Substitutions in a minibinder against a pyridoxamine 5'-phosphate oxidase N-terminal domain-containing protein

Target sequence, which may be one domain of the protein: MAPNIATNTAVSRDELLDFVRPRHRAILLTRRTDGSPQASPLTCGVDDSGRIVVSTYPERAKTRNAKRDERVSLVVLSDEWNGPWVQIDGTAEVIDSPDSVEPLVEYFRNISGEHPDWDEYREAMVKQGKSIIRVTPVRWGPVATGGFPARLAAE

Starting minibinder, 84 residues: DYEEDNRARLIRALENALDAIERHPKKLGDIDVEAIKAMLRALKAREPGAINRASLVVSGLYEEMREKMGEKKFDKVYQTYFPN

The site on this pyridoxamine 5'-phosphate oxidase N-terminal domain-containing protein spans helices, strands and loops. The binder's first helix meets a largely polar surface: R9 lies against target R60, R12 and N16 reach target Y57 and Q128, and D19 pairs with target K127. Binder R23 and the loop residue H24 face an acidic patch around target E120. The fourth helix brings K76, Q79, T80 and Y81 against target residues from F108 to Q128.

All structures and binding effects here are computed rather than measured, so they may be mistaken. Each mutant is made from the current lead, initially the starting design, and compared with it.

1. In the R23Q and Q79R mutant, the binder's predicted hold on the target is far weaker. In the lead, R23 forms salt bridges with target D117 and E123, while Q79 rests on target F108 and hydrogen-bonds to S112. The mutant cannot be placed reliably on the target, so there are no new contacts to interpret, and neither substitution can be blamed alone. Both are dropped.

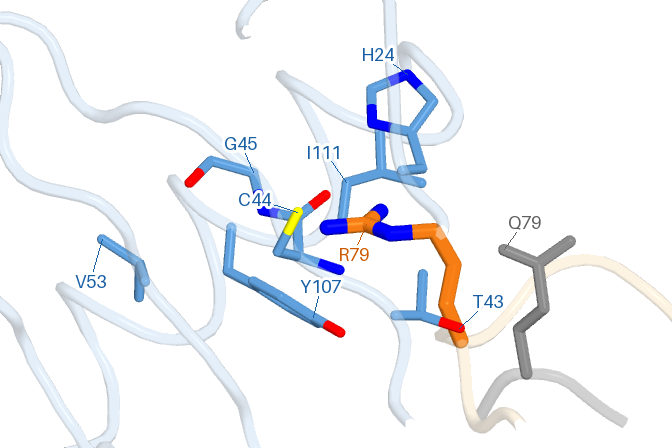
Q79R laid onto the earlier pose, with the old side chain gray, the new one orange and target residues, including T43, Y107 and I111, blue. The close-ups each come from a single predicted structure, whose polar contacts are dashed; the discussion ignores those that don't recur across predictions.

2. Basically, Q79P pushes predicted binding sharply downward. Proline still touches target F108 but cannot keep the hydrogen bond to S112. Binder K76 also leaves target F108, although binder P83 gains contact with target Y57. Proline has no backbone NH and may distort the fourth helix, adding to the cost of the lost bond. The lead keeps Q79.

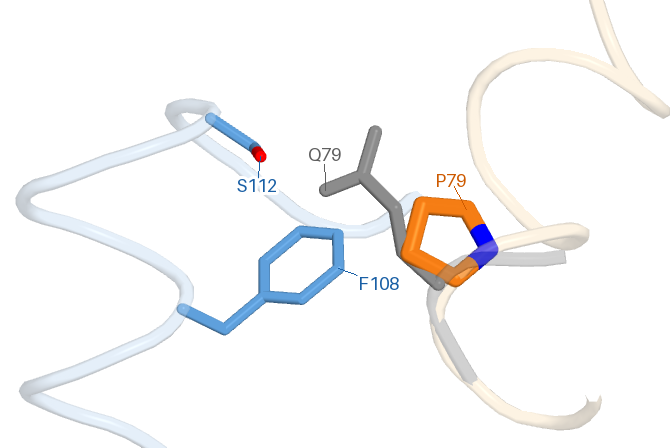
Q79P beside target F108 and S112.

3. When R12Y is modeled, the complex is greatly destabilized. In the first helix, arginine lies against target Y57, forms a salt bridge with E59 and hydrogen-bonds to the Q128 backbone. Tyrosine only grazes Q128. Binder R9 also parts from target R60, and binder N16 loses its bond to target Y57. The long, rigid aromatic side chain probably fits poorly and displaces its neighbors. R12 stays.

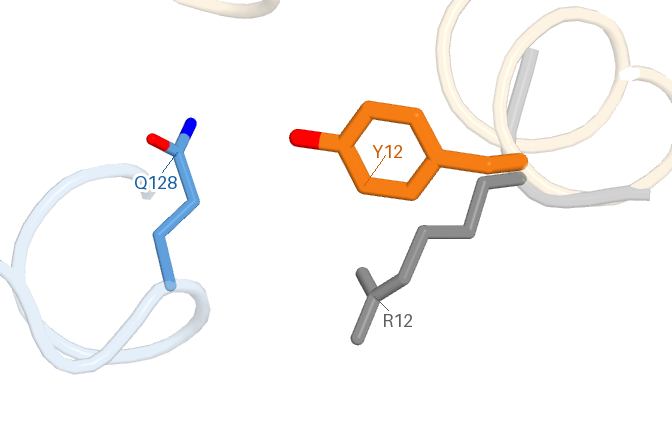
R12Y near target Q128, with the old binder laid onto the new pose.

4. In the Q79N mutant, the binder's computed hold is much weaker. Asparagine keeps the amide and the contact with target F108, but the hydrogen bond to target S112 disappears. A side chain shorter by one methylene apparently gives up that reach and gains nothing in return. The starting design remains the current lead.

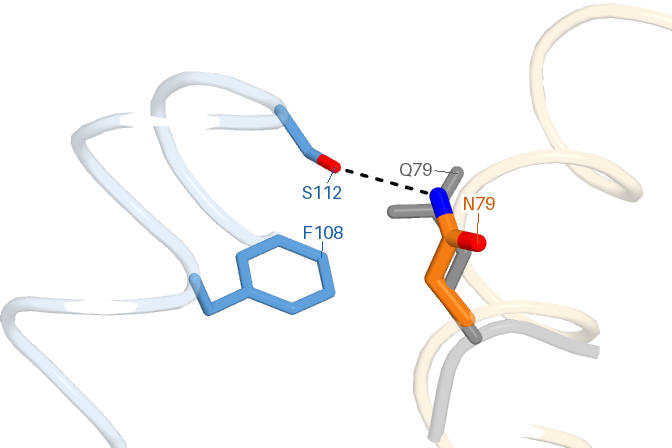
Q79N with target F108 and S112.

5. D19P pushes predicted binding far downward and is discarded. The aspartate sits against target K127 and forms a salt bridge with it, whereas the mutant has no dependable bound arrangement. Proline removes the charge and interrupts backbone hydrogen bonding in the first helix, and either effect could contribute.

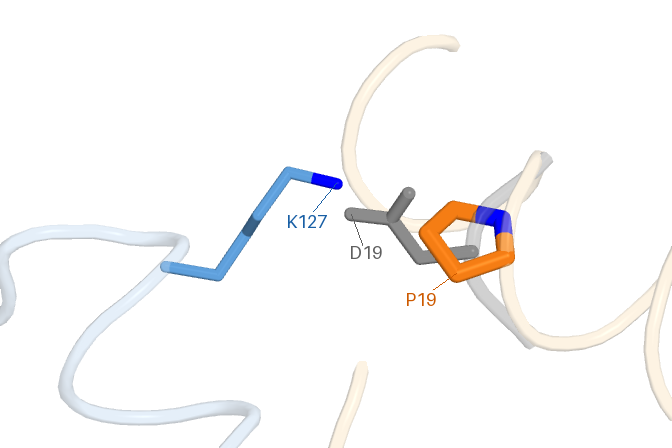
D19P laid onto the earlier pose, next to target K127.

6. When R23N and Y81K are modeled together, the complex is strongly destabilized. Both original residues lean on target E120. R23 also pairs with target D117 and E123, while Y81 hydrogen-bonds to E120 and touches target A124. The mutant's position is too uncertain to show what replaces these contacts or which substitution matters more. The lead is unchanged.

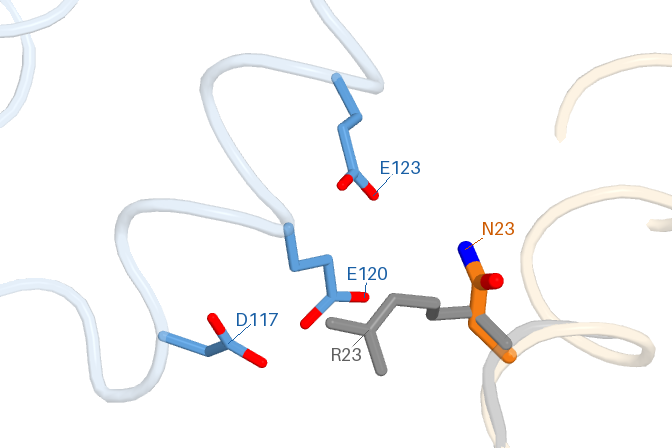
R23N laid onto the earlier pose, with target D117, E120 and E123.

7. In the Q79M mutant, the binder's predicted hold is stronger. Methionine gives up the hydrogen bond to target S112 but nestles against Y107 and I111 as well as F108. A long, flexible, nonpolar side chain seems to suit this hydrophobic patch well enough to repay the lost bond. Elsewhere, binder Y2 gains a hydrogen bond to target R32, binder D5 engages target R60 and the A61 backbone, and binder Y81 leaves target A124. This mutant becomes the current lead.

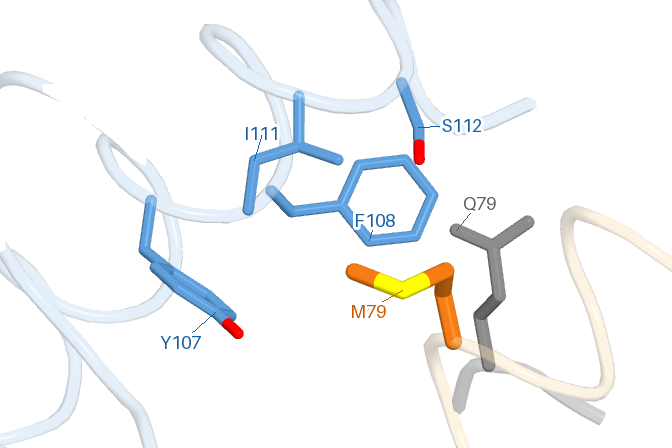
Q79M among target Y107, F108, I111 and S112.

8. Basically, R23T pushes computed binding downward. Threonine stays against target E120 but lacks arginine's salt bridge to D117. Binder K76 and Y81 also lose their packing against target P116 and E120, respectively. The missing charge need not be the cause, since a β-branched residue may itself unsettle this end of the helix and the contacts nearby. R23 is retained.

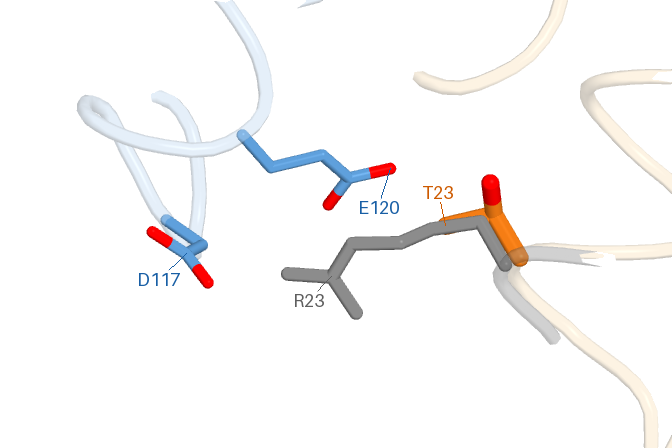
R23T facing target D117 and E120.

9. When R12K is modeled, the complex is essentially unaffected. Lysine preserves the contact with target Y57 and the hydrogen bond to the Q128 backbone, but not the salt bridge to E59. Binder Y2 loses its bond to target R32, and binder N84 its contact with target L42. The E59 salt bridge therefore looks dispensable, but with no gain the lead keeps R12.

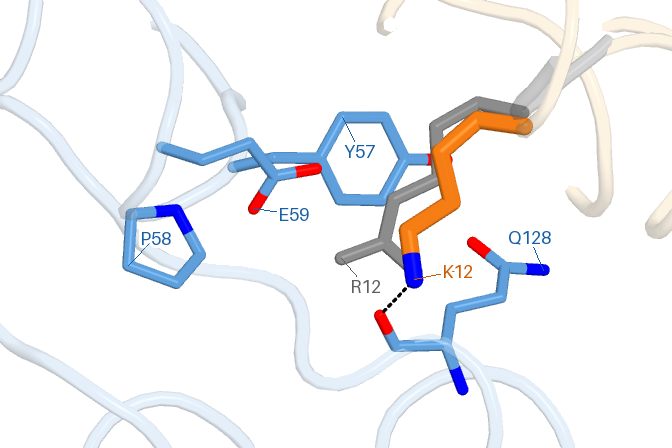
R12K with target Y57, P58, E59 and Q128.

10. In the D5N and D19P mutant, the binder's expected hold is far weaker. D5, early in the first helix, pairs with target R60 and hydrogen-bonds to the A61 backbone, whereas N5 makes no lasting contact. P19 merely brushes target K127, and that salt bridge is gone too. Binder Y2, R9 and H-bonding R12 also lose contacts, suggesting a disturbance along the helix. D19P was already very damaging alone, so the cost of D5N is unknown. Neither is kept.

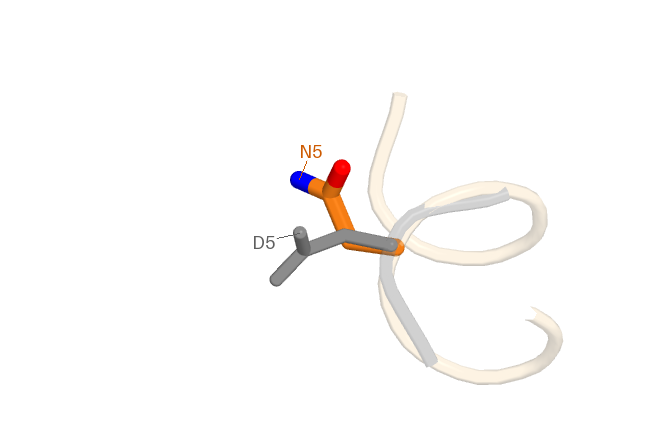
D5N with the old binder laid onto the new pose and no target residue close enough to draw.

11. R12V pushes predicted binding downward. Valine still meets target Y57 but loses arginine's links to E59 and Q128. Binder Y2 and D5 also lose their polar bonds to target R32, R60 and A61. Valine may simply be too short to span this part of the surface, and it is set aside.

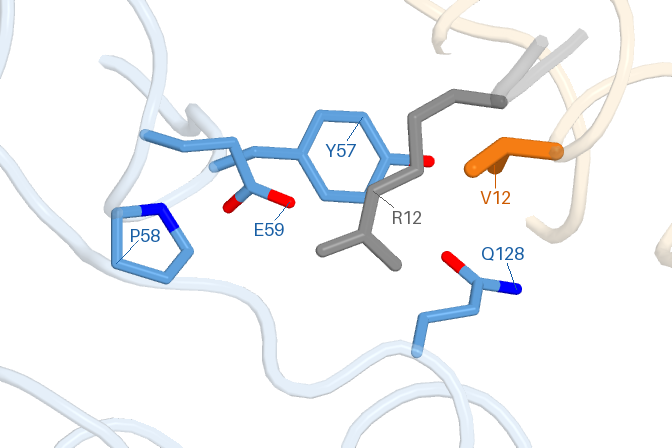
R12V near target Y57, P58, E59 and Q128.

12. When R12I is modeled, the complex is about as stable as before. Isoleucine makes none of arginine's polar bonds, yet it lies against both target Y57 and E59, and binder Y81 regains target A124. Since one more carbon than valine is enough to match the lead, fit seems to matter more here than charge. The current lead stands.

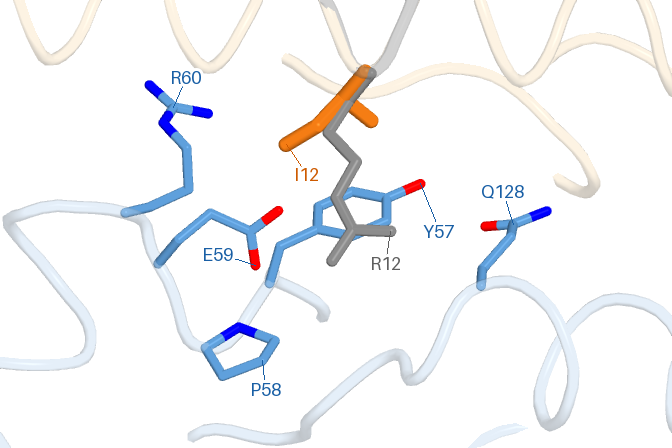
R12I alongside target Y57, E59, R60 and Q128.

13. In the R12H and P83E mutant, the binder's predicted hold is stronger. Histidine gives up the salt bridge to target E59 and the bond to Q128, but fits against Y57, E59 and R60 and hydrogen-bonds to E59 and R60. In the binder's tail, P83 touches target Y57, whereas E83 contacts and hydrogen-bonds to target T43 and bonds through its backbone to target K130. Binder Y81 gains target A124, while target R60 loses both its salt bridge with binder D5 and its like-charge encounter with binder R9. Either substitution could supply the gain, and both enter the current lead.

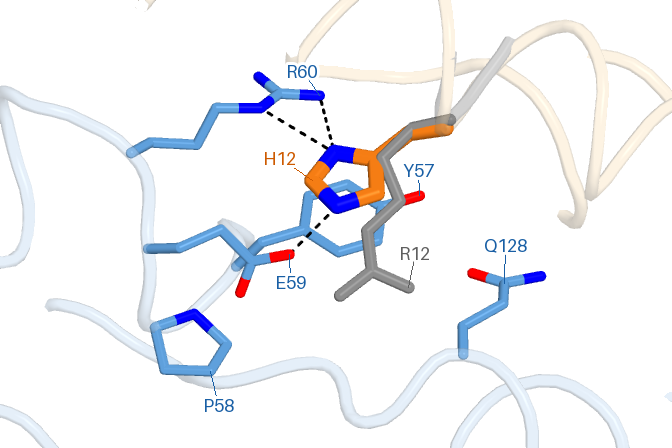
R12H with target Y57, E59, R60 and Q128.

14. Basically, E83V pushes computed binding upward. Valine loses the side-chain hydrogen bond to target T43 but still rests against it, and the backbone bond to target K130 survives. Binder M79 slips away from target Y107. The contacts alone do not explain the gain, though a compact nonpolar residue may be cheaper to bury than a carboxylate. V83 joins H12 and M79 in the current lead.

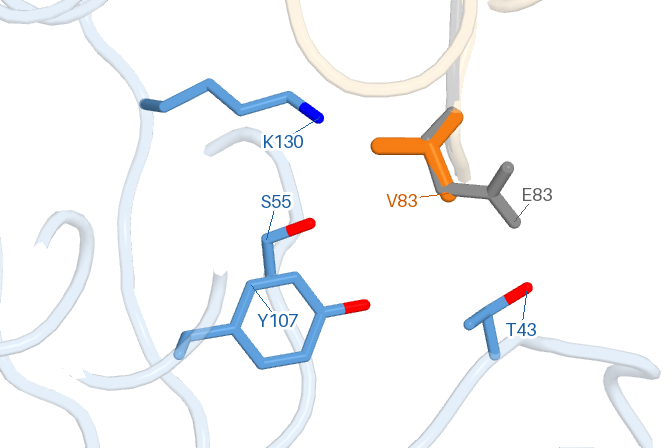
E83V among target T43, S55, Y107 and K130.

15. When A54G and R66E are modeled together, the complex is practically unaffected. Both positions lie in the binder's third helix and make no persistent contact with the target before or after. That probably explains why a more flexible backbone and a reversed charge register so little. Neither is carried forward.

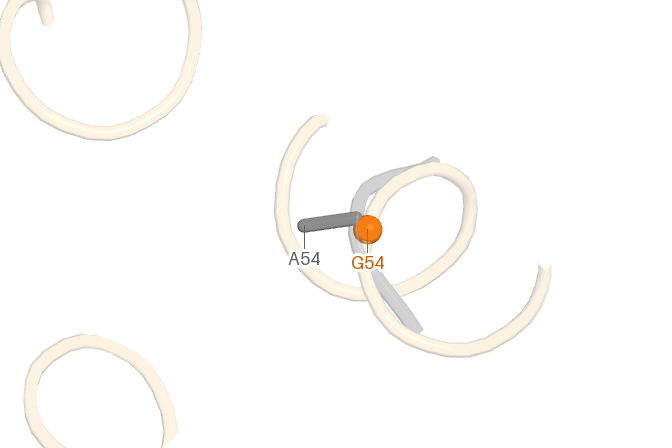
A54G, with no target residue near enough to be drawn.

16. In the R23N mutant, the binder's predicted hold is roughly unchanged. Asparagine loses the salt bridge to target D117 and only skims E120, and binder Y81 no longer presses against that glutamate. The salt bridge thus appears optional in this lead. The result also points to Y81K as the likelier problem in mutant 6, although the background differs. The lead keeps R23.

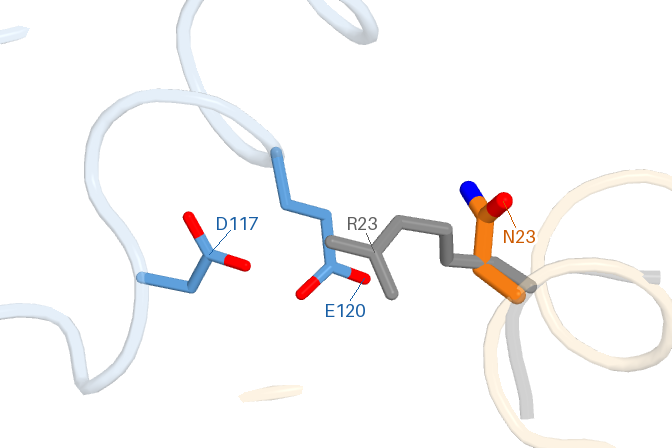
R23N beside target D117 and E120.

17. N84F pushes predicted binding steeply downward. The binder's terminal asparagine tucks against target L42 and S55. It hydrogen-bonds to the backbones of target T43 and S55 and the side chains of S55 and Y107, while its own backbone bonds to target R60. Phenylalanine touches only target P41, and binder R9, H12 and V83 lose packing as well. A bulky ring without side-chain donors or acceptors presumably cannot satisfy this polar niche. N84 stays.

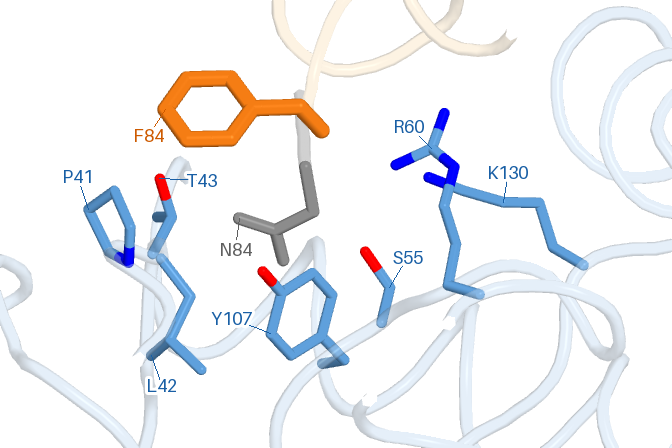
N84F with target P41, L42, T43, S55, R60 and Y107.

18. When H24E and Y81F are modeled together, the complex is greatly destabilized. In the lead, both residues hydrogen-bond to target E120. In the mutant, E24 has no stable contact and the binder shifts, placing F81 against target T43, Y107, F108 and I111. Binder R23 switches its salt bridge from target D117 to E120, and binder N16 and D19 lose packing against target Q128 and K127. Charge repulsion at E120 and loss of the tyrosine hydroxyl are both plausible causes, but they cannot be separated. The pair is dropped.

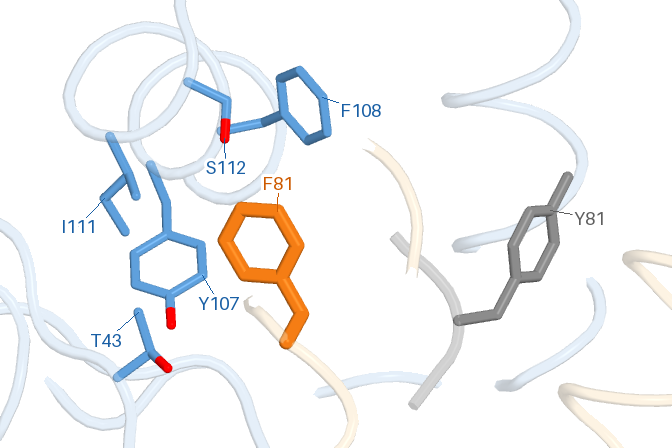
Y81F near target T43, Y107, F108 and I111, with the old binder laid onto the new pose.

19. In the H24R mutant, the binder's computed hold is about the same. Arginine replaces the hydrogen bond to target E120 with a salt bridge. Meanwhile binder R23 trades target D117 for E123, and binder Y81 loses its packing against target E120. Contacts around the acidic patch seem to be redistributed without net benefit, so H24 remains.

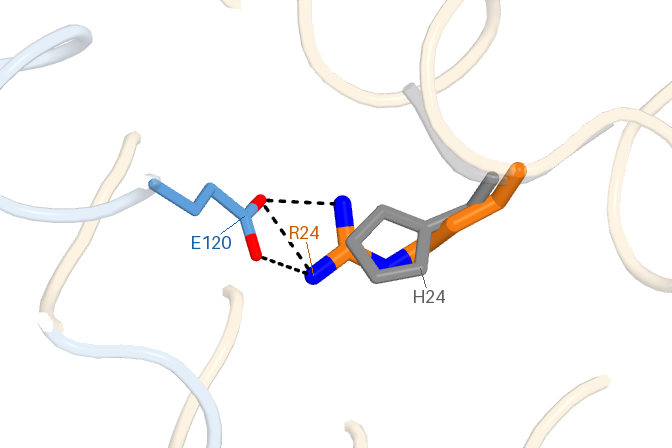
H24R next to target E120.

The best design overall carries R12H, Q79M and P83V, the last reached by way of P83E. It is predicted to bind far better than the starting design, and its interface is modeled with confidence.

Final sequence: DYEEDNRARLIHALENALDAIERHPKKLGDIDVEAIKAMLRALKAREPGAINRASLVVSGLYEEMREKMGEKKFDKVYMTYFVN

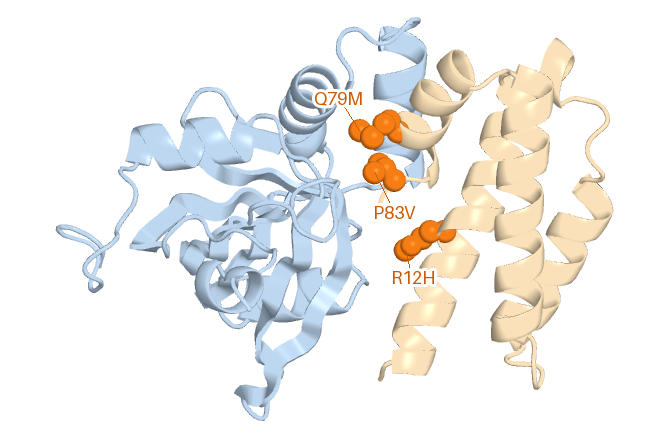
The whole final complex, with the target pale blue, the binder pale orange and the side chains that differ from the start as orange spheres.

The predictions favor a binder that engages this target through its first helix, fourth helix and tail. At binder position 79 they prefer flexible, nonpolar methionine against target F108 and I111. At 83, valine does better than glutamate beside target T43, with the backbone bonding to target K130. At 84, they favor a small polar amide that can hydrogen-bond around target T43, S55 and Y107. Position 12 appears to need a side chain that meets target Y57 and reaches beyond it. Arginine, lysine and isoleucine are comparable, and histidine belongs to the best design, though it is never tested alone.

Along the charged part of the site, the favored design keeps binder D19 opposite target K127 and hydrogen-bond donors at binder positions 24 and 81 facing target E120. Histidine or arginine serves at 24, and position 23 tolerates asparagine. The predictions argue against proline at binder positions 19 and 79, asparagine at 79, tyrosine or valine at 12, threonine at 23 and phenylalanine at 84. Q79R, H24E and replacements of Y81 also deserve caution, although the evidence against them comes only from double mutants.